# A minibinder for Bacteroidales shikimate kinase

The target is shikimate kinase from a Bacteroidales bacterium.

Target sequence: MMRIFLTGYMGSGKSTLGKRLANKLGLSFIDLDEYFEQKFKTSISLFFERFGEASFRRLEHEVLREVIKKFDDVVISSGGGTPCYDNNMDLMNRNGTTIYMKLPAGVLAFRLSKSPFRYKRPMLKGLDKNSMLQTITRHLEEREVFYSQSKIVIDAHKSTVEKIAELIINAI

Starting binder: MKKEKKELDELFAEALQILADFRSDNPDDPSDEFVRLLFQLVKYAINGGPKNKKKIKKLFKKLKKLIKEFKKKKQ

Modelled complex:
């Protein structure tokens, strides 16, 4: 049984790398945010607006437990905030191999500035280049304490799928 | 309609809080029934309309019963 969790900030490429890693290892792939949205037929942003973040995080915890219960041989791409709430990082560490896809704030800011679909988040809306970098740097610093609890930390900028797969096999 | 939606949202928030408190205090799994009803309630709250009114009322009653039982055990 091999369950793998990808953690990291938005713009780190968790779903793209996760699909490739799952294919390399012969595993299925789940994007946790998409799973939530498909399960309840809503966007996360609409859920936030109606029920608030606290309700979302509590329900996300339960959805994470469901995914863990249902799927054994899987790569799970978690949301950028998933590891940071409700002891989810501990839950993931107890139920699989966690990987932090680490990138510098500058690289994340550049990627986020180039993707109009993923950067419609209120915290980034209307910011110039320097303000976006400052916002991302501060937000990443707050979240780093959770991501760094991952069993494996990789340089997502320079690591190949083959190297990551080797690290996972050696760690189990 | 608006009053029923507000009552449903409030019950949902209460159920989530009870579940969070339960998991915080106790490694015992809350019944799979509680989690299943919670998920069904969310689906109806987001996608429900007049045609789902009877289903929502039934889930509402069942969830209220379970919440009552949890509150009695915590006292």

All structures and binding effects here are computed, reflecting how a model judges each interface rather than any measurement.

## Around the target's Arg50 and Phe40

The first mutant is Lys5→Asp + Ala20→Leu, both in the binder's helix 1. Lys5 lies against the target's like-charged Arg50, and Ala20 against the target's Arg58. The pair is predicted to be neutral, so the starting design remains the running best. Asp5 makes no lasting contact, Leu20 still meets Arg58, and the binder's Asn47 loses its hydrogen bond to the backbone of target Phe40. Removing the like charge brings no evident gain here.

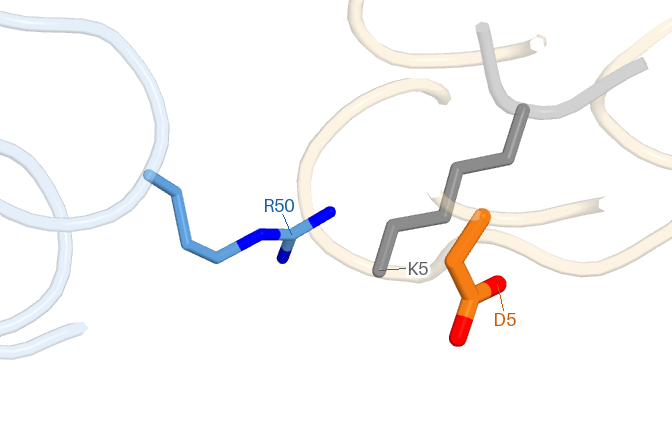
Lys5→Asp beside the target's Arg50, with the old side chain in gray, the new one in orange and target residues in blue. These views use one predicted model apiece and draw its polar contacts as dashes; the text counts only contacts that most of the models share.

In Asp9→Glu + Phe39→Asn, the original Asp9 forms a salt bridge with target Arg50 and touches Phe51. Phe39, on the binder's helix 2, nestles among the target's Lys39, Phe40, Leu59, Glu62, Val63 and Glu66. Predicted affinity is lower, and the mutant is dropped. Glu9 keeps the salt bridge, but Asn39 reaches only Phe40. The likelier cause is that a small amide cannot cover the nonpolar surface the ring did.

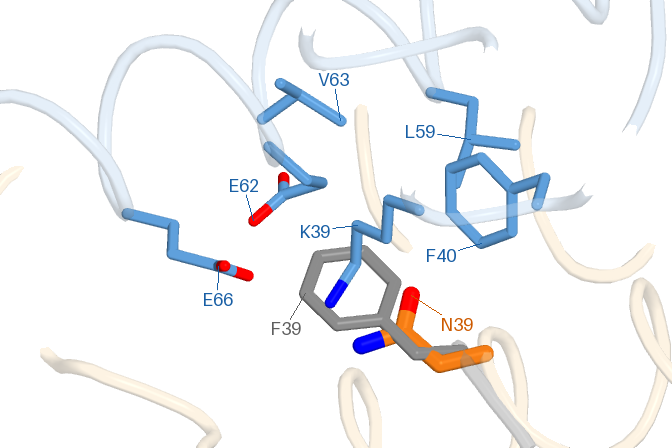
Phe39→Asn with the target's Lys39, Phe40, Leu59, Glu62, Val63 and Glu66.

Asn26→His + Ile46→Ala alters a binder loop residue with no stable target contact and a helix 2 residue resting on the target's Thr42, Phe47 and Phe51. The calculation shows no clear preference, and neither substitution is kept. His26 stays clear of the target, while Ala46 retains only Thr42. The binder's Pro27 gains a backbone hydrogen bond to target Arg65, which may offset the lost aromatic contacts.

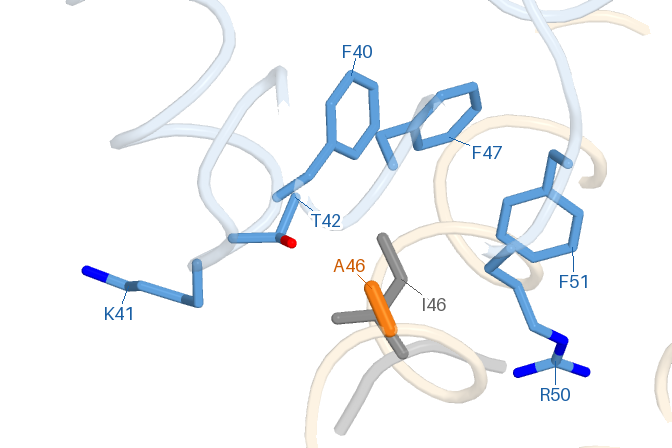
Ile46→Ala near the target's Thr42, Phe47 and Phe51.

Val35→Lys + Val42→Leu lengthens two side chains on helix 2. Val35 grazes the target's Glu62, and Val42 sits against its Phe40 and Leu59. By the model, this mutant is less likely to bind, and it is set aside. Lys35 forms a salt bridge with Glu62 and Leu42 keeps the valine's partners. However, binder Asp32 loses its salt bridge to target Lys69, and binder Phe39 loses touch with target Val63. The added bulk may disturb how the helix sits.

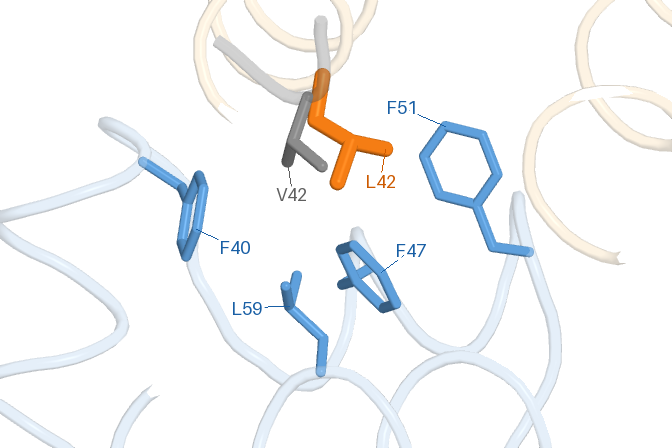
Val42→Leu among the target's Phe40, Phe47, Phe51 and Leu59.

Next is Lys43→Asp + Leu59→Pro. The binder's Lys43 leans on target Phe40 and the like-charged Lys39, while the binder's own Leu59, in helix 3, makes no regular target contact. Predicted affinity is about the same, and the running best stands. Asp43 forms a salt bridge with target Lys41, and Pro59 remains off the interface. An exposed ion pair may be worth little, or the proline may cancel a gain by straining its helix.

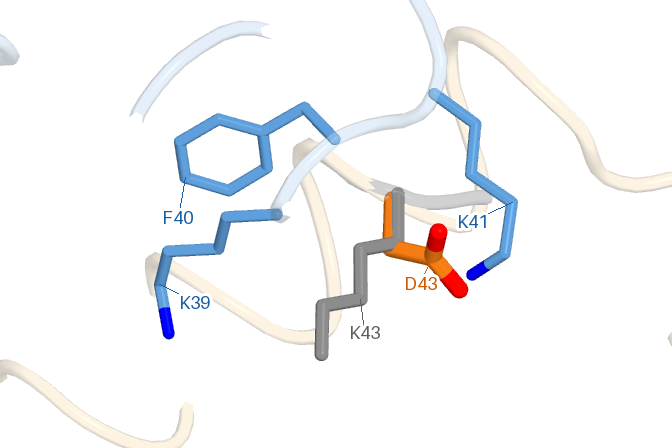
Lys43→Asp beside the target's Lys39, Phe40 and Lys41.

## The surface around the target's Leu59

Leu16→Glu + Phe39→Lys puts a charge on each contacting helix. The binder's Leu16 lies against target Ser55, Arg58 and Leu59, and its Phe39 spans the patch around target Phe40, Leu59 and Val63. The calculation strongly disfavors the mutant, which is discarded. The model cannot place it reliably, so there are no new contacts to read. Burying charges on nonpolar surface is probably costly, even with opposite charges nearby.

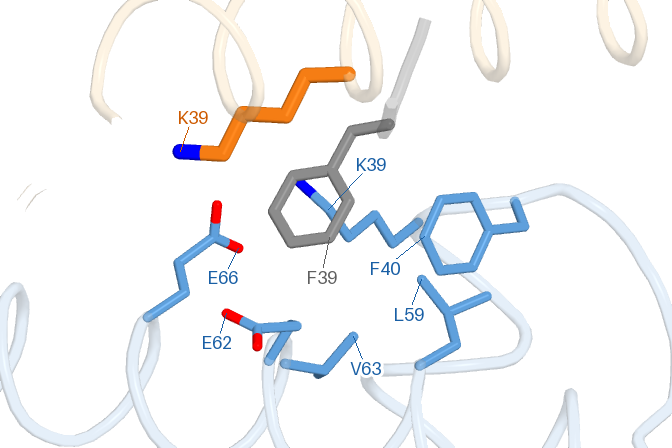
Phe39→Lys laid onto the earlier design's pose, with the target's Lys39, Phe40, Leu59, Glu62, Val63 and Glu66.

Lys43→Ala + Ile46→Met changes the far end of helix 2, where Lys43 meets the target's Lys39 and Phe40, and Ile46 its Thr42, Phe47 and Phe51. The predicted effect is neutral, leaving the starting design in place. Ala43 only skims Phe40, and Met46 has the same partners as isoleucine. One nonpolar side chain seems to stand in for the other.

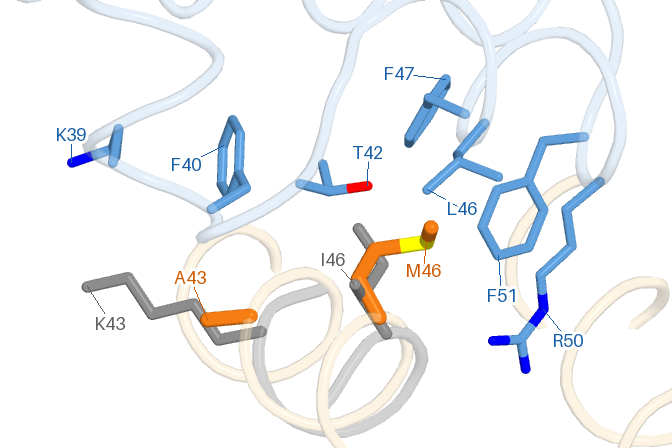
Ile46→Met + Lys43→Ala with the target's Lys39, Phe40, Thr42, Leu46, Phe47 and Phe51.

Ile46→Met + Ile67→Ala replaces the same isoleucine by target Thr42, Phe47 and Phe51, along with a helix 3 residue that has no persistent target contact. This combination is predicted to be beneficial and becomes the running best. Met46 now also reaches target Leu46, while Ala67 stays away from the interface. Binder Lys43 moves off target Lys39, and binder Leu16 off target Leu59. Methionine's flexible reach may help, but it brought no gain alongside Ala43, so it cannot take the credit alone.

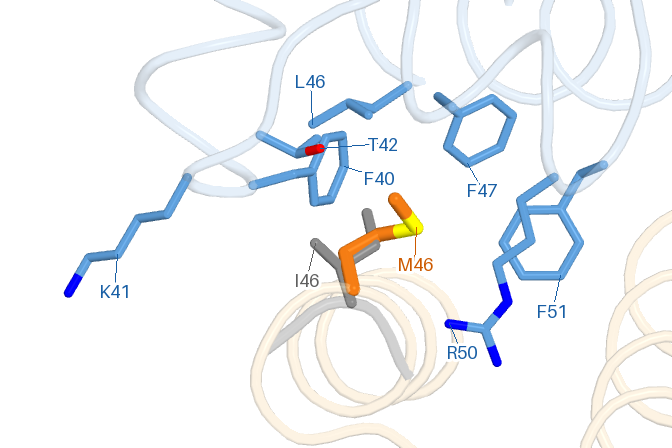
Ile46→Met among the target's Thr42, Leu46, Phe47 and Phe51.

Phe12→Trp + Val42→Ala enlarges one binder side chain and trims another. Phe12 rests on the target's Phe47 and Phe51, and Val42 on its Phe40 and Leu59. The model rates the mutant less likely to bind, so it goes no further. Trp12 keeps Phe51, reaches Leu59 and hydrogen-bonds to target Ser55, but leaves Phe47. Ala42 retains only Phe40. The larger ring apparently does not make up for the nonpolar fit that is lost.

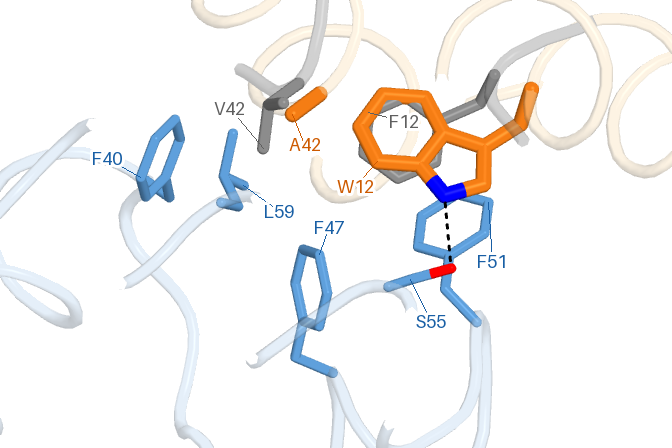
Phe12→Trp + Val42→Ala with the target's Phe40, Phe47, Phe51, Ser55 and Leu59.

## The charged rim and the center of the interface

In Arg23→Asn + Lys43→Arg, the binder's Arg23 starts out salt-bridged to target Glu62 and close to the like-charged Arg65, while Lys43 just brushes target Lys39 and Phe40. Predicted affinity hardly moves, and the mutant is not retained. Asn23 loses hold of the target, and Arg43 lies against target Lys41. Binder Leu19 and Pro30 pick up target Arg58 and Glu62, respectively. The salt bridge looks dispensable here, perhaps because repulsion from Arg65 disappears with it.

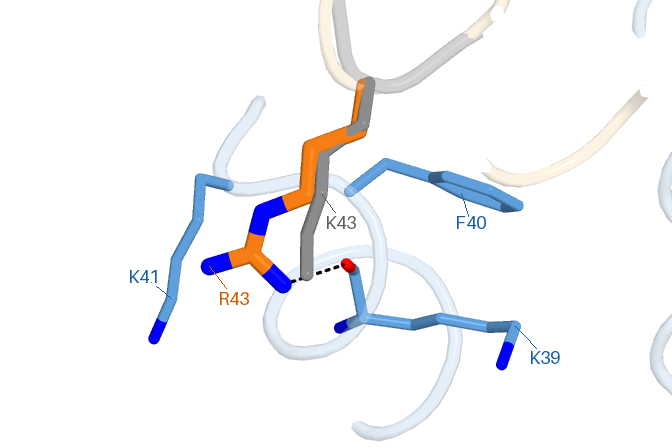
Lys43→Arg near the target's Lys39, Phe40 and Lys41.

Leu16→Trp + Asp32→Trp replaces the binder leucine beside target Ser55 and Arg58, and the aspartate that pairs with target Lys69. The result is predicted to be highly deleterious, and the running best is unchanged. No trustworthy binding arrangement emerges. Tryptophan may be too large for position 16, and at position 32 it cannot form the salt bridge, but the two effects cannot be separated.

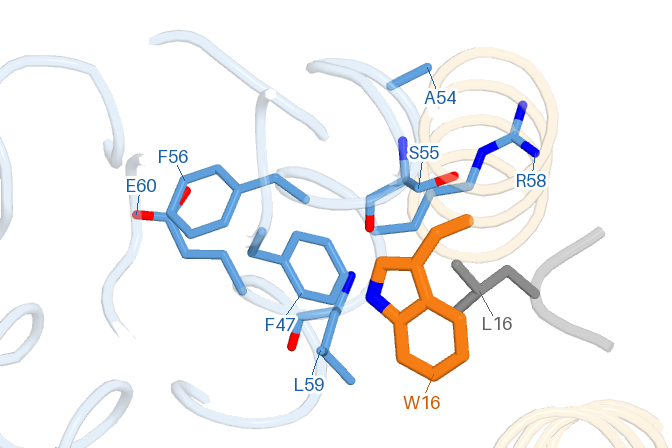
Leu16→Trp laid onto the earlier design's pose, near the target's Phe47, Ser55, Arg58 and Leu59.

Asp9→Tyr + Arg23→Trp puts aromatics in place of two helix 1 residues, which form salt bridges to target Arg50 and Glu62, respectively. The calculation disfavors it, and neither is adopted. Tyr9 lies against target Arg50 and Phe51, while Trp23 meets target Arg58 and hydrogen-bonds to His61. Both bridges are gone, as is the backbone hydrogen bond from binder Ala45 to Arg50. Since Asn23 was tolerated, the weakened hold on Arg50 is a plausible cause, though the bulk of Trp23 could contribute.

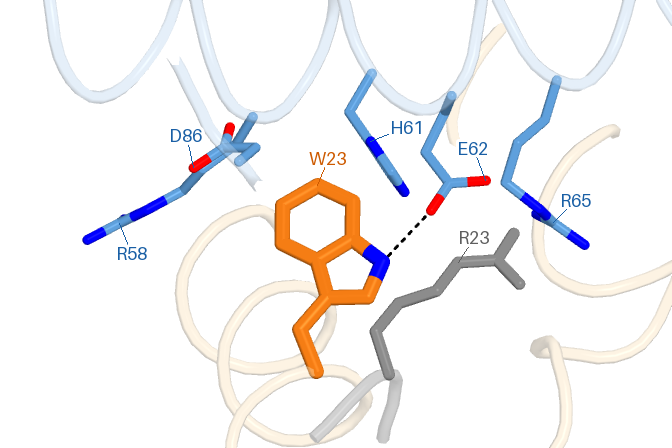
Arg23→Trp with the target's Arg58, His61, Glu62 and Arg65.

Phe12→Tyr + Phe39→Lys changes the binder ring against target Phe47 and Phe51, and the ring in the patch around target Phe40, Leu59 and Val63. Predicted affinity falls sharply, and the mutant is abandoned. The model finds no dependable placement for it. Both mutants carrying Lys39 end this way, which points to the loss of the binder's Phe39 and leaves the effect of Tyr12 unknown.

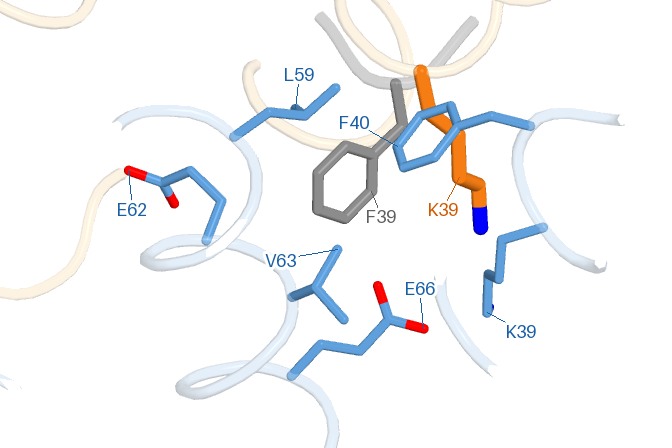
Phe39→Lys among the target's Lys39, Phe40, Leu59, Glu62, Val63 and Glu66.

## Helix ends and the target's Arg58

In Asp21→Ala + Ala45→Leu, the binder's Asp21 has no sustained target contact, and its Ala45 hydrogen-bonds through the backbone to target Arg50. The calculation favors this mutant, and both substitutions enter the running best. Leu45 preserves the hydrogen bond, Ala21 stays off the target, and binder Ala20 eases away from target Arg58. The contacts do not explain the gain, though alanine may stabilize helix 1.

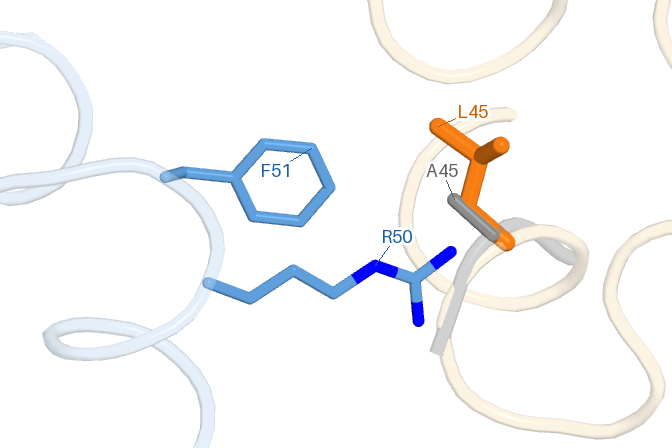
Ala45→Leu beside the target's Arg50 and Phe51.

Gln17→Glu + Ala20→Leu changes two helix 1 residues that only lightly touch the target's Arg58. It is predicted to be neutral and is not carried forward. Leu20 settles against Arg58, but Glu17 forms no lasting contact despite its complementary charge. As in the first mutant, leucine seems to fit at position 20 without adding much.

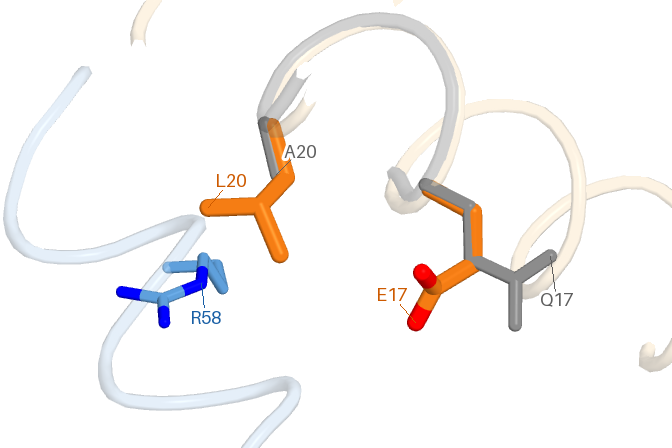
Ala20→Leu + Gln17→Glu next to the target's Arg58.

Ser24→Ala + Lys43→Pro alters a helix 1 serine with no regular target contact and the lysine that skims target Lys39 and Phe40. By the model, the mutant is more likely to bind, and it takes over as the running best. Pro43 rests on Phe40, while Ala24 makes no contact. Binder Leu16 regains target Leu59, and Gln17 and Ala20 meet target Arg58, although binder Asn47 loses its hydrogen bond to the Phe40 backbone. Alanine at 43 gave no gain in its earlier pairing, so proline's rigid ring or a steadier helix 1 may matter more than removing the charge.

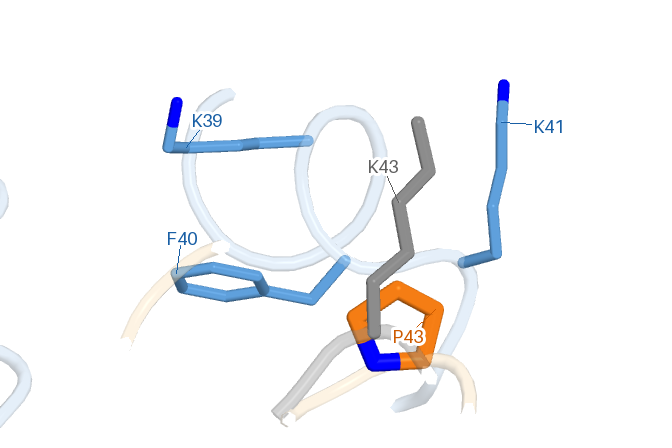
Lys43→Pro beside the target's Lys39, Phe40 and Lys41.

Leu16→His + Arg23→Asp replaces the binder leucine against target Ser55, Arg58 and Leu59, and the arginine paired with target Glu62. Predicted affinity is far lower, so the running best holds. The binder shifts: His16 only grazes Ser55, Asp23 has no stable contact, and binder Asp9 loses its salt bridge to target Arg50. A polar ring probably suits the leucine's site poorly, and Glu62 may repel Asp23.

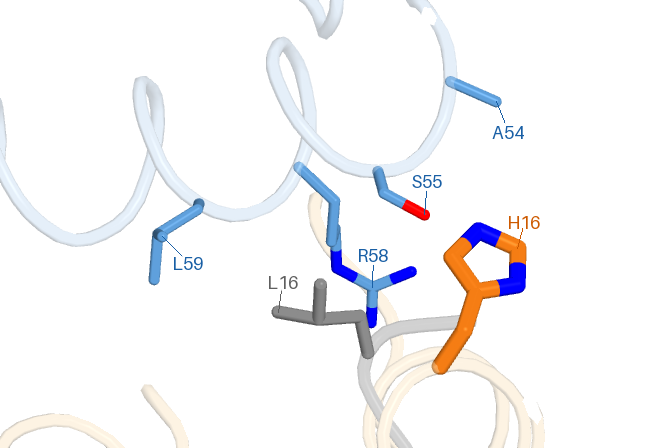
Leu16→His with the target's Ala54, Ser55, Arg58 and Leu59.

Asp9→Glu + Leu16→Ile makes two conservative changes, at the binder's salt bridge to target Arg50 and at its contact with target Ser55, Arg58 and Leu59. The model predicts a strongly deleterious effect, and the mutant is not kept. Glu9 maintains the bridge, but Ile16 touches only Arg58, which binder Gln17 no longer meets. Isoleucine branches closer to the backbone and may lack leucine's reach. Still, both mutants with Glu9 are disfavored, so it may share the cost.

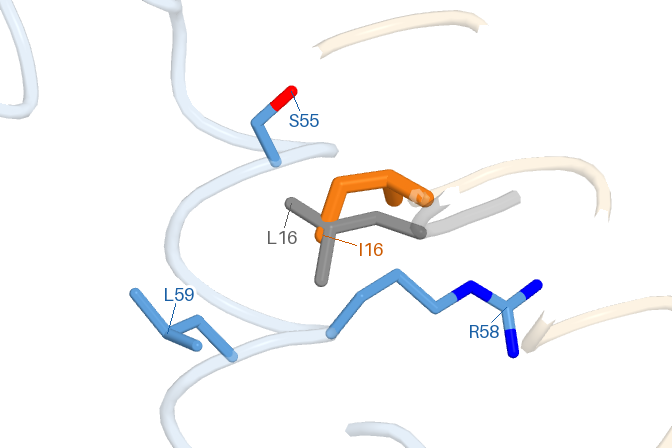
Leu16→Ile near the target's Ser55, Arg58 and Leu59.

## The interface as a whole

The best design carries Asp21→Ala + Ser24→Ala + Lys43→Pro + Ala45→Leu + Ile46→Met + Ile67→Ala. Its interface is modelled with confidence, and it is predicted to be much more likely to bind than the starting design.

Final binder: MKKEKKELDELFAEALQILAAFRADNPDDPSDEFVRLLFQLVPYLMNGGPKNKKKIKKLFKKLKKLAKEFKKKKQ

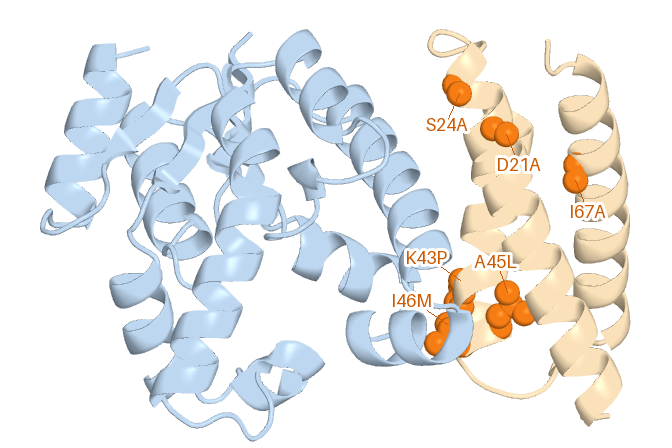
The final complex, with the target in pale blue, the binder in pale orange and side chains that differ from the start as orange spheres.

The predictions favor a closely fitted nonpolar face over the target's Phe40, Phe47, Phe51, Leu59 and Val63. On the binder, that means phenylalanine at 12 and 39, leucine at 16 and valine at 42. Every mutant altering one of these is disfavored, with the largest predicted losses in those that change Leu16 or put lysine at 39. Because substitutions come in pairs, each position's role is an inference.

At the end of helix 2, the calculation favors designs with nonpolar side chains: Pro43 on target Phe40, Leu45 on Phe51, and Met46 among Thr42, Leu46, Phe47, Arg50 and Phe51. These arrive together with the non-contacting alanines at 21, 24 and 67, which may share the credit.

At the rim, the predictions favor keeping binder Asp9 paired with target Arg50 and Asp32 with target Lys69. Binder positions 5, 17 and 20 appear tolerant, and Arg23 can give way to asparagine. Added salt bridges bring no predicted gain in these mutants. The model points away from charged or polar side chains in the nonpolar center, and from changes of size or branching there, even ones that look conservative.